# Nanobody designs against a DUF4404 family protein from Oceanospirillaceae

Target sequence: MPKQTLKNALSELKESIESDDLKDTTQVEDLAERIEHQLEYKDVSDWDEDLITELEQQVIEFEEQHPMISGALKSIVNALQSIGV

Starting nanobody, numbered sequentially along the chain: QVQLQESGGGLVQAGGSLRLSCKASGIFVSSYLMTWYRQAPGKERELVALIYRLGQTETVDSVKGRFTISRDNVQNTVYLEMNNLKPEDTAVYYCNAERRFKGLDYWGQGTQVTVSS

Predicted starting complex, target first:
């Protein structure tokens, strides 16, 4: 189920943020909460077109020093692509 | 220690305008997802509008074009500007501050908005 896969990936991100000592999670939290809002309130055809691009920028940002957060973000990208975003 | 204080509610005629304020203490509104909800008698609480930390906003379709959420980081206050009010906008309006990915969630006590015909 593609939406459940996305929910699971968001849970992975939450766990990664909670276990990481990262001080500034502003952009990641905003992106994840935007995705949650769209999942709850919008049809997929109405989701923001730039989500994957923004997430990929965050994957690159965290890749070297926060690999668990980067990995969770990659999981979200994969789930969004499975939905057709 | 965290408090959200809503104000600006009241009785207004249909077509009128109100501005709600949510003053925060104990947190910075710029660090939270700030949301206005409303609850009419006998109905479930519903989302009205929200503003993300980086300033993007969302507004539900039923109030789009009529309501605007905004934030003043210096005054540590979130606003809901409500124009062209309709009787169906009658509700208690609640301010919410949330960091879902940190498990933080705070609510104000609400302010009553009543729109008469």
């Amino acid at each position: 189920m593609p939406k459940q896969t996305l929910k699971n990936a968001l849970s992975e991100l939450k766990e990664s943020i909670e276990s990481d000592d990262l001080k500034d999670t502003t952009q990641v939290e905003d992106l994840a909460e935007r995705i949650e809002h769209q999942l709850e309130y919008k049809d997929v055809s109405d989701w923001d077109e730039d989500l994957i691009t923004e997430l990929e920028q965050q994957v690159i940002e965290f890749e070297e020093q926060h690999p668990m957060i980067s990995g969770a973000l990659k999981s979200i990208v994969n789930a969004l692509q499975s939905i057709g975003v | 220690q965290v408090q959200l204080q809503e104000s600006g509610g009241g009785l207004v005629q249909a077509g009128g305008s109100l501005r709600l304020s949510c003053k925060a203490s104990g947190i910075f509104v710029s660090s939270y997802l700030m949301t206005w909800y409303r609850q009419a008698p006998g109905k479930e609480r519903e989302l009205v509008a929200l503003i993300y930390r980086l300033g993007q906003t969302e507004t539900v379709d039923s109030v789009k074009g009529r309501f605007t959420i905004s934030r003043d980081n210096v005054q540590n206050t979130v606003y809901l500007e409500m124009n062209n009010l309709k009787p169906e906008d009658t509700a208690v309006y609640y301010c919410n501050a949330e960091r879902r990915f940190k498990g933080l969630d705070y609510w104000g006590q609400g302010t009553q908005v009543t729109v008469s015909s």

All structures and binding outcomes here were computed from models of the nanobody with its target, not measured.

Candidate 1. With p.Tyr52Phe + p.Lys102Arg, the nanobody was predicted to bind more tightly than the starting design. In CDR2, Phe52 kept the tyrosine's packing against target Glu33 and Arg34 and traded Asp30 for His37. In CDR3, Lys102 had only rested against target Ile17. Arg102 added a salt bridge to Glu29 and hydrogen bonds to Thr25 and the Leu22 backbone, as its branched guanidinium group can serve several partners. Either swap could have supplied the gain, and both were carried forward in this design, now the incumbent.

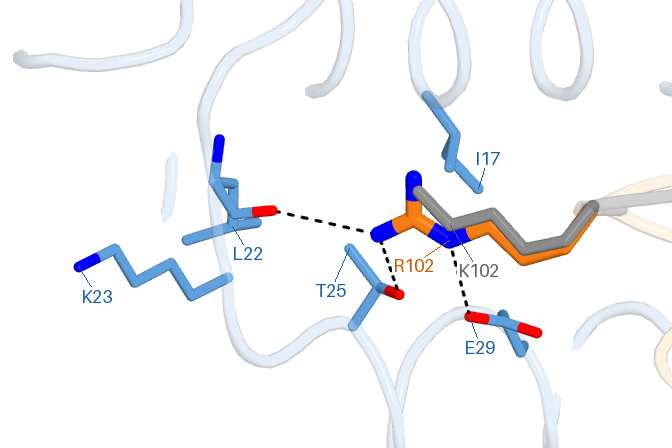
The p.Lys102Arg swap, with the old side chain in gray, the new one in orange and target Ile17, Leu22, Lys23, Thr25 and Glu29 in blue. Throughout, dashed lines are the polar contacts of just the one model drawn; only those that persist from model to model count as bonds in the text.

Candidate 2. The pair p.Leu33Pro + p.Leu54Ile ranked far lower than the incumbent. Leu33 in CDR1 had packed against target Glu33, while Leu54 in CDR2 had packed against target Asp30 and made a backbone hydrogen bond to it. Both replacements only grazed those partners, and binder Arg53 and Arg100 lost backbone hydrogen bonds too. Proline and beta-branched isoleucine both restrict the backbone, so either may have disturbed the loops.

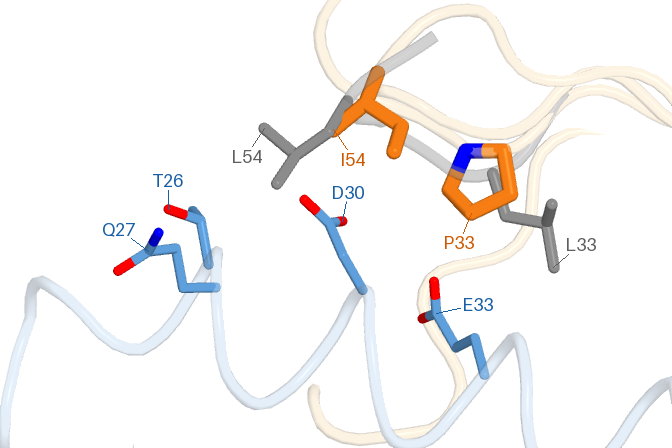
The p.Leu33Pro and p.Leu54Ile swaps, with target Thr26, Gln27, Asp30 and Glu33.

Candidate 3. Combining p.Arg53Ser + p.Leu54Tyr + p.Arg99Lys was computed to be strongly unfavorable. In the incumbent, Arg53 formed salt bridges with target Glu29 and Glu33, Leu54 lay against Asp30, and Arg99 in CDR3 also paired with Glu29. The variant could not be placed reliably on the target, so its contacts were unknown and no single swap could be blamed.

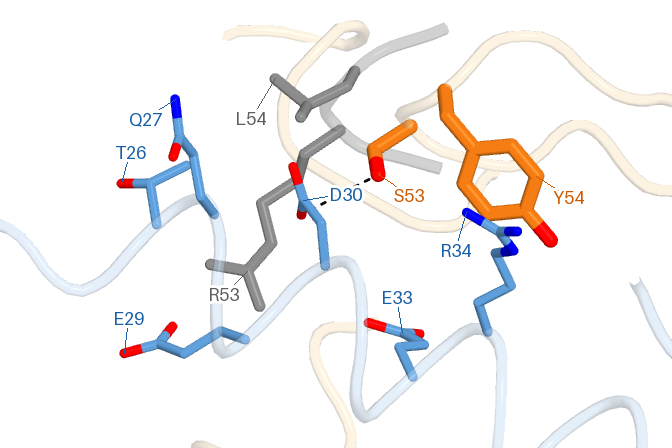
The p.Arg53Ser and p.Leu54Tyr swaps, with target Thr26, Gln27, Glu29, Asp30, Glu33 and Arg34.

Candidate 4. Weaker binding was predicted for p.Phe101Val. The CDR3 phenylalanine had reached target Leu10, Leu13, Lys14, Ile17, Glu29, Ala32, Glu33 and Glu36, a patch of hydrophobic side chains and the carbon stems of charged ones. Valine retained only Lys14, Ile17 and Glu29, and the adjacent binder Arg102 lost its hydrogen bonds and its packing on Ile17. Although nonpolar, valine was probably too short to reach well into this site.

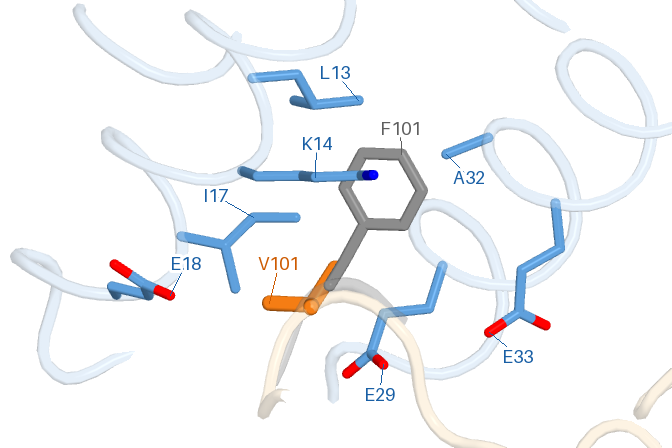
The p.Phe101Val swap, with target Leu13, Lys14, Ile17, Glu18, Glu29, Ala32 and Glu33.

Candidate 5. A design carrying p.Leu50Pro + p.Phe52Tyr ranked far lower. Pro50 in CDR2 still packed against target His37, as leucine had. Tyr52 stayed on target Arg34 but left Glu33, and it hydrogen-bonded to His37 instead of packing there. Binder Leu33 also left target Glu33, and binder Asp61 came near the like-charged target Asp46. Proline may have distorted the strand leading into CDR2, though its effect was not isolated.

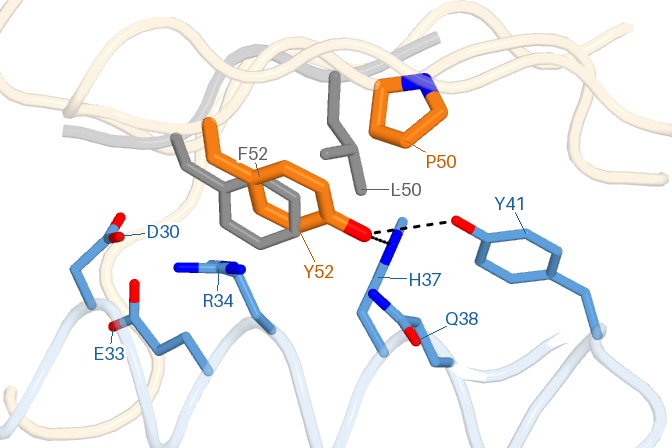
The p.Leu50Pro and p.Phe52Tyr swaps, with target Asp30, Glu33, Arg34, His37, Gln38 and Tyr41.

Candidate 6. The swaps p.Phe52Tyr + p.Gly103Lys were predicted to bind much more weakly. Tyr52 kept target Glu33 and Arg34, but both it and binder Leu50 lost their packing against His37. In CDR3, where Gly103 had made no lasting contact, lysine packed against target Glu18 and formed a salt bridge with it. That new charge pair did not rescue the design. Poorer coverage of His37 may have contributed, but the contacts did not clearly explain so large a drop.

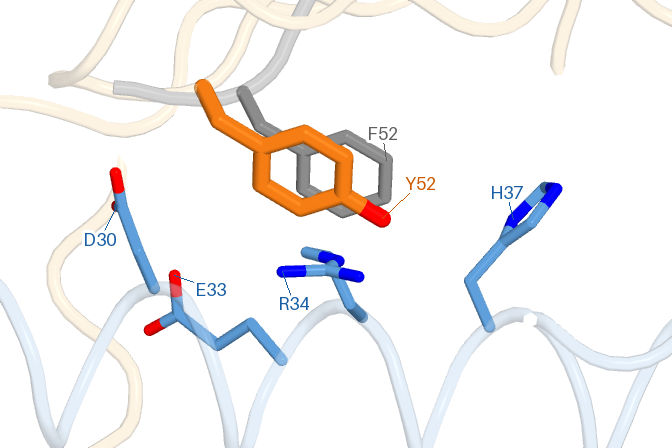
The p.Phe52Tyr swap, with target Asp30, Glu33, Arg34 and His37.

Candidate 7. For p.Phe52Lys + p.Glu98Arg, the computed effect was very unfavorable, and no dependable binding arrangement emerged. Phe52 had covered target Glu33, Arg34 and His37, whereas Glu98 in CDR3 had only brushed Glu33. Adding positive charge might seem suited to an acidic target. However, lysine removed a flat packing surface and would have put its charge near target Arg34, which is one possible explanation.

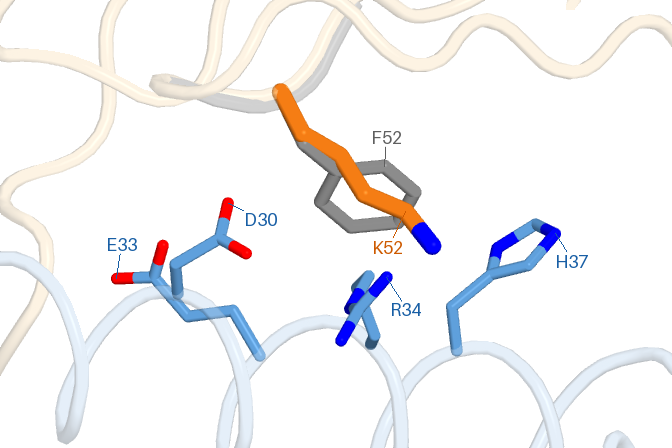
The p.Phe52Lys swap laid onto the earlier design's pose, with target Asp30, Glu33, Arg34 and His37.

Candidate 8. On its own, p.Arg99His ranked lower. The arginine's salt bridge with target Glu29 disappeared, and histidine made only glancing contact with Glu29 and Glu33. Binder Leu33 lost its packing on target Glu33, and binder Phe101 lost Leu10 and Glu36. Histidine is shorter and mostly uncharged at neutral pH, so it probably could not replace the ionic link.

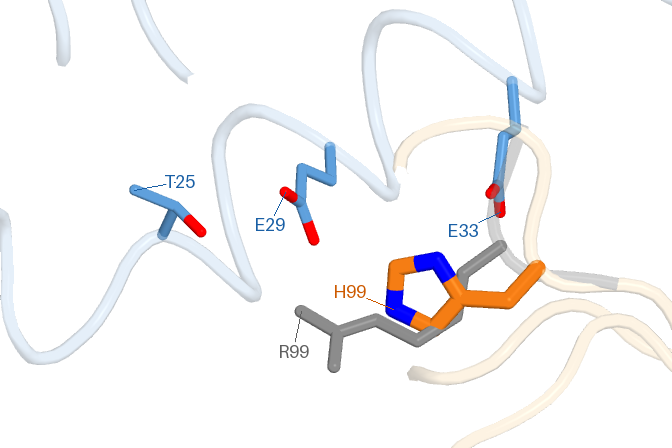
The p.Arg99His swap, with target Thr25, Glu29 and Glu33.

Candidate 9. The single swap p.Phe101Arg was predicted to weaken binding greatly, and the model gave no trustworthy placement on the target. Phenylalanine had occupied the patch around target Leu10, Leu13, Ile17 and Ala32. Arginine had the length, and glutamates lay nearby, but burying a charge against these nonpolar residues and beside target Lys14 was likely costly.

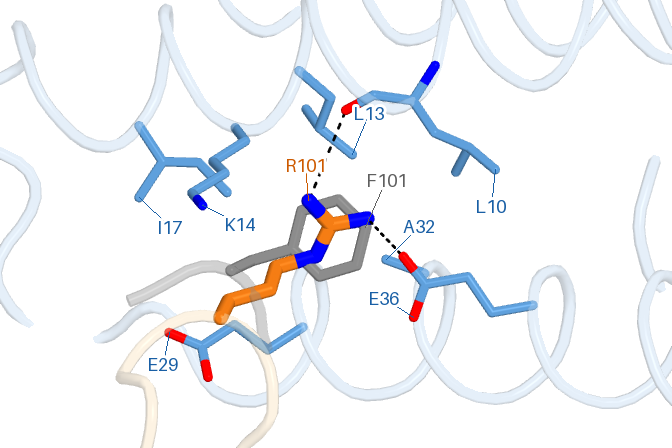
The p.Phe101Arg swap, with target Leu10, Leu13, Lys14, Ile17, Glu29, Ala32 and Glu36.

Candidate 10. The swap p.Arg99Asn was computed to be unfavorable. Asparagine scarcely reached target Glu29 or Glu33, and the salt bridge to Glu29 was lost. Binder Arg100 gave up its packing and backbone hydrogen bond with target Glu33 and gained a backbone hydrogen bond with Lys14, suggesting that CDR3 had shifted. As with histidine, polarity without arginine's reach and charge seemed insufficient.

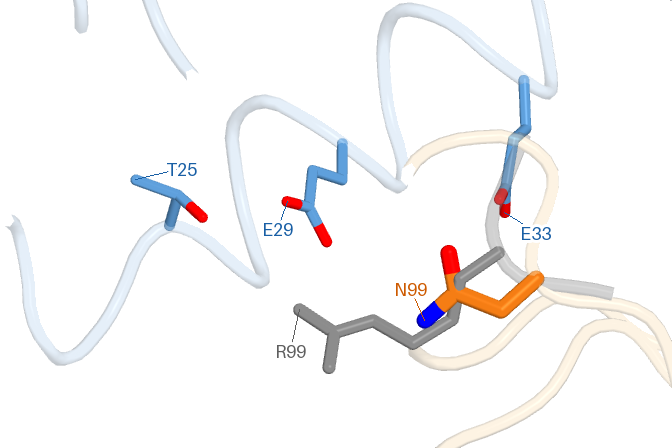
The p.Arg99Asn swap, with target Thr25, Glu29 and Glu33.

Candidate 11. Together, p.Glu98Val + p.Arg99Leu ranked far below the incumbent. Val98 lost the glutamate's marginal contact with target Glu33, and Leu99 only skimmed Glu29, with no charge to pair with it. Binder Leu33 and Arg100 also lost their hold on target Glu33. The missing salt bridge fit the earlier results at position 99, but the larger drop could have come from either swap.

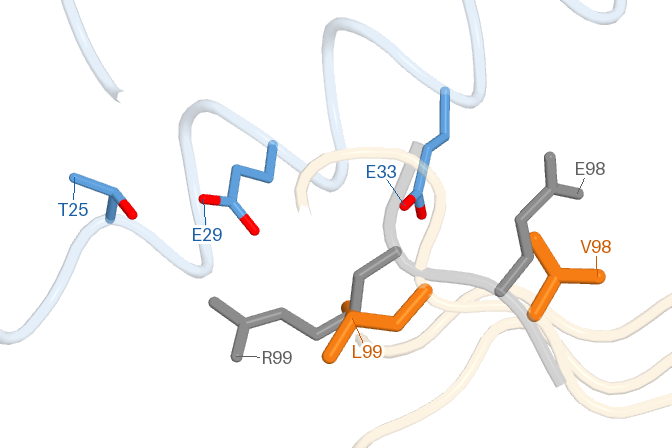
The p.Glu98Val and p.Arg99Leu swaps, with target Thr25, Glu29 and Glu33.

Candidate 12. With p.Leu33Ser + p.Gly103Tyr, predicted binding was weaker. Ser33 replaced the leucine's packing on target Glu33 with a hydrogen bond, and Tyr103 lay against target Lys14, where glycine had offered nothing steady. Meanwhile, binder Arg53 lost its salt bridge to target Glu33 and binder Arg100 stopped packing there. The new contacts may not have made up for this looser fit around Glu33.

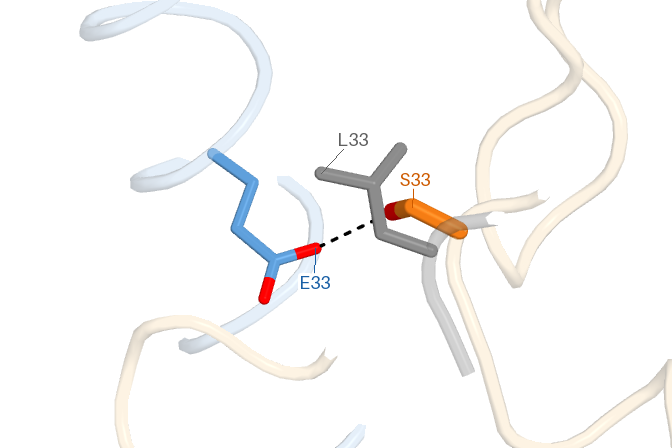
The p.Leu33Ser swap, with target Glu33.

Candidate 13. The set p.Glu58Asp + p.Phe101Met + p.Gly103Asp was computed to be favorable and became the incumbent. Asp58 in CDR2 kept the glutamate's packing on target His37 and salt bridge with Lys42, and added a hydrogen bond to His37. Met101, long and nonpolar, touched fewer residues than phenylalanine but held target Lys14, Ile17, Glu29 and Ala32. Asp103 gained a salt bridge with target Lys14, though it sat near the like-charged Glu18. Binder Arg102 lost its hydrogen bonds and Ile17 packing. The new polar contacts may have outweighed these losses, but none of the three swaps was tested alone.

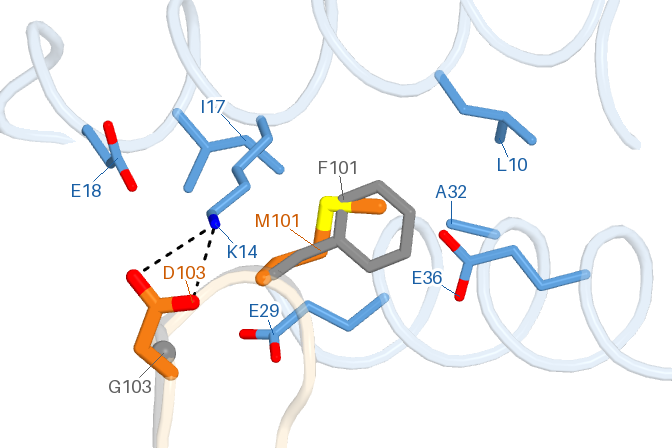
The p.Phe101Met and p.Gly103Asp swaps, with target Leu10, Lys14, Ile17, Glu18, Glu29, Ala32 and Glu36.

Candidate 14. Tighter binding was predicted for p.Arg53Gln, which was carried forward into the next incumbent. Glutamine gave up the arginine's salt bridges with target Glu29 and Glu33 but kept the backbone hydrogen bond to Asp30. It also packed against Thr26 and Asp30 and hydrogen-bonded to Glu33. Binder Arg102 regained target Ile17 and Thr25, while framework Lys64 came near the like-charged target Lys42. With binder Arg99 and Arg102 already paired to Glu29, a neutral side chain may have relieved crowding among positive charges.

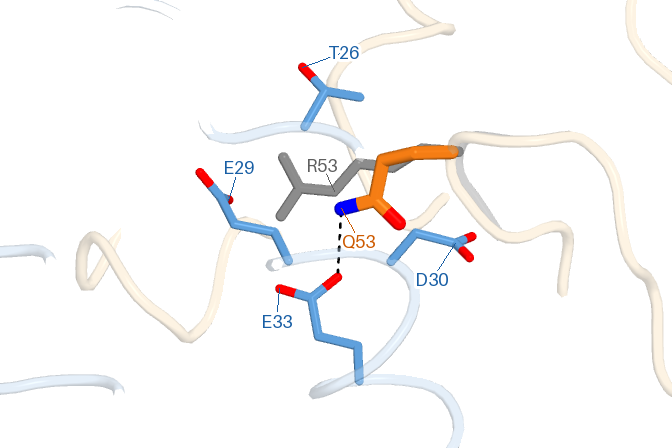
The p.Arg53Gln swap, with target Thr26, Glu29, Asp30 and Glu33.

Candidate 15. The combination p.Leu50Asp + p.Phe52Gly + p.Glu98Arg ranked much lower, with no credible pose from which to read contacts. Leu50 and Phe52 had both packed against target His37, and Phe52 also covered Glu33 and Arg34, so removing both plausibly stripped away much of the CDR2 packing surface. Arg98, replacing a glutamate that hardly met the target, had also appeared in candidate 7 and could have contributed to both results.

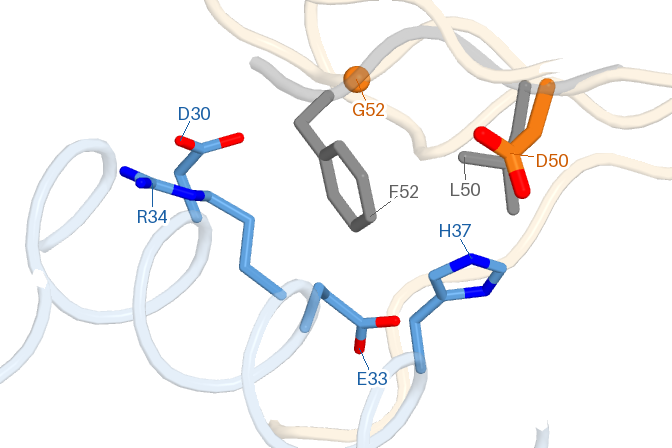
The p.Leu50Asp and p.Phe52Gly swaps, with target Asp30, Glu33, Arg34 and His37.

Candidate 16. Much weaker binding was predicted with p.Gln53Thr + p.Arg100Lys + p.Arg102Ser. Thr53 still contacted target Asp30 and Glu33, but it lost Thr26 and its backbone hydrogen bond moved from Asp30 to Glu33. Lys100 kept the salt bridge with target Glu36 but left Glu33, bonding through the backbone to Glu29 instead. Ser102 lost the arginine's contacts with target Ile17 and Thr25 and barely reached Glu29. Binder Arg99 lost its salt bridge too, leaving Glu29 without either ionic partner, a likely part of the cost.

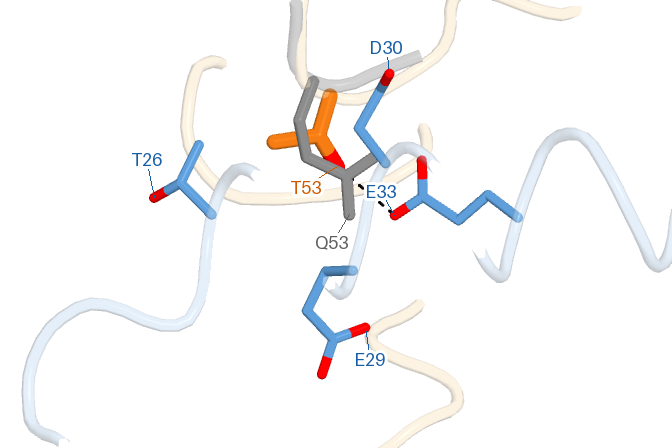
The p.Gln53Thr swap, with target Thr26, Glu29, Asp30 and Glu33.

Candidate 17. The swaps p.Leu33Ala + p.Leu50Asp + p.Arg99Ile were computed to be unfavorable. Ala33 still packed against target Glu33, Asp50 traded packing on His37 for a hydrogen bond, and Ile99 touched Glu29 without a salt bridge. Binder Gln53 lost its hydrogen bond to target Glu33, and binder Glu98 came near that same acid. The loss of Arg99 matched earlier results, although the other swaps may have shared the cost.

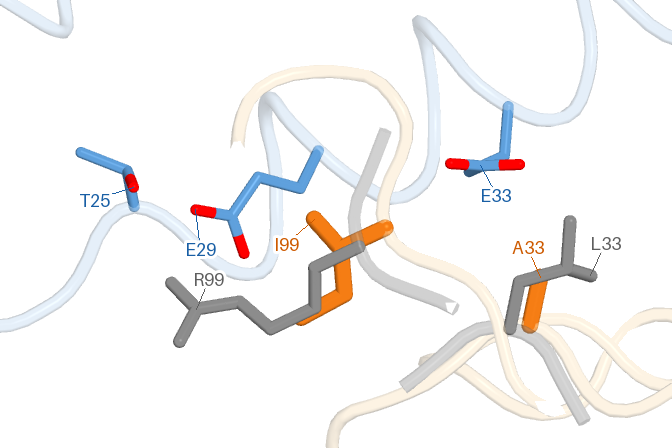
The p.Leu33Ala and p.Arg99Ile swaps, with target Thr25, Glu29 and Glu33.

The best design was candidate 14, carrying p.Tyr52Phe + p.Arg53Gln + p.Glu58Asp + p.Phe101Met + p.Lys102Arg + p.Gly103Asp. It was predicted to bind far more tightly than the starting nanobody, with a confidently modeled interface.

Final sequence: QVQLQESGGGLVQAGGSLRLSCKASGIFVSSYLMTWYRQAPGKERELVALIFQLGQTDTVDSVKGRFTISRDNVQNTVYLEMNNLKPEDTAVYYCNAERRMRDLDYWGQGTQVTVSS

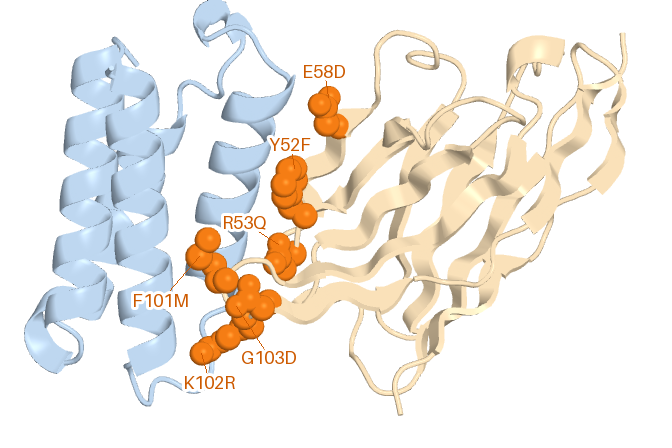
The whole final complex, with the target in pale blue, the binder in pale orange and the side chains that differ from the start as orange spheres.

Against this target, the predictions favored a CDR3 that combined nonpolar packing with well-placed charges. Binder position 101 suited a long nonpolar side chain, phenylalanine or methionine, against target Leu13, Lys14, Ile17 and Ala32. Around it, Arg99 and Arg102 paired with target Glu29, Arg100 with Glu36, and Asp103 with Lys14. Single swaps supported Arg99 directly, whereas the evidence for the other three came from combinations.

Along the target helix from Thr26 to His37, the predictions favored packing from binder Leu33, Leu50, Phe52 and Leu54, with neutral Gln53 hydrogen-bonding to target Asp30 and Glu33. Binder Asp58 engaged target His37 and Lys42. Binder Gln56 on target Arg34 and framework Leu47 on target Tyr41 completed the interface but were never varied.

The predictions argued against a short or positively charged side chain at binder position 101 and against an uncharged one at 99. With less certainty, because the swaps came in groups, they disfavored proline at 33 or 50, loss of the ring at 52, and arginine at 98. Salt bridges alone were a poor guide, since Gln53 gave them up and still ranked higher than arginine.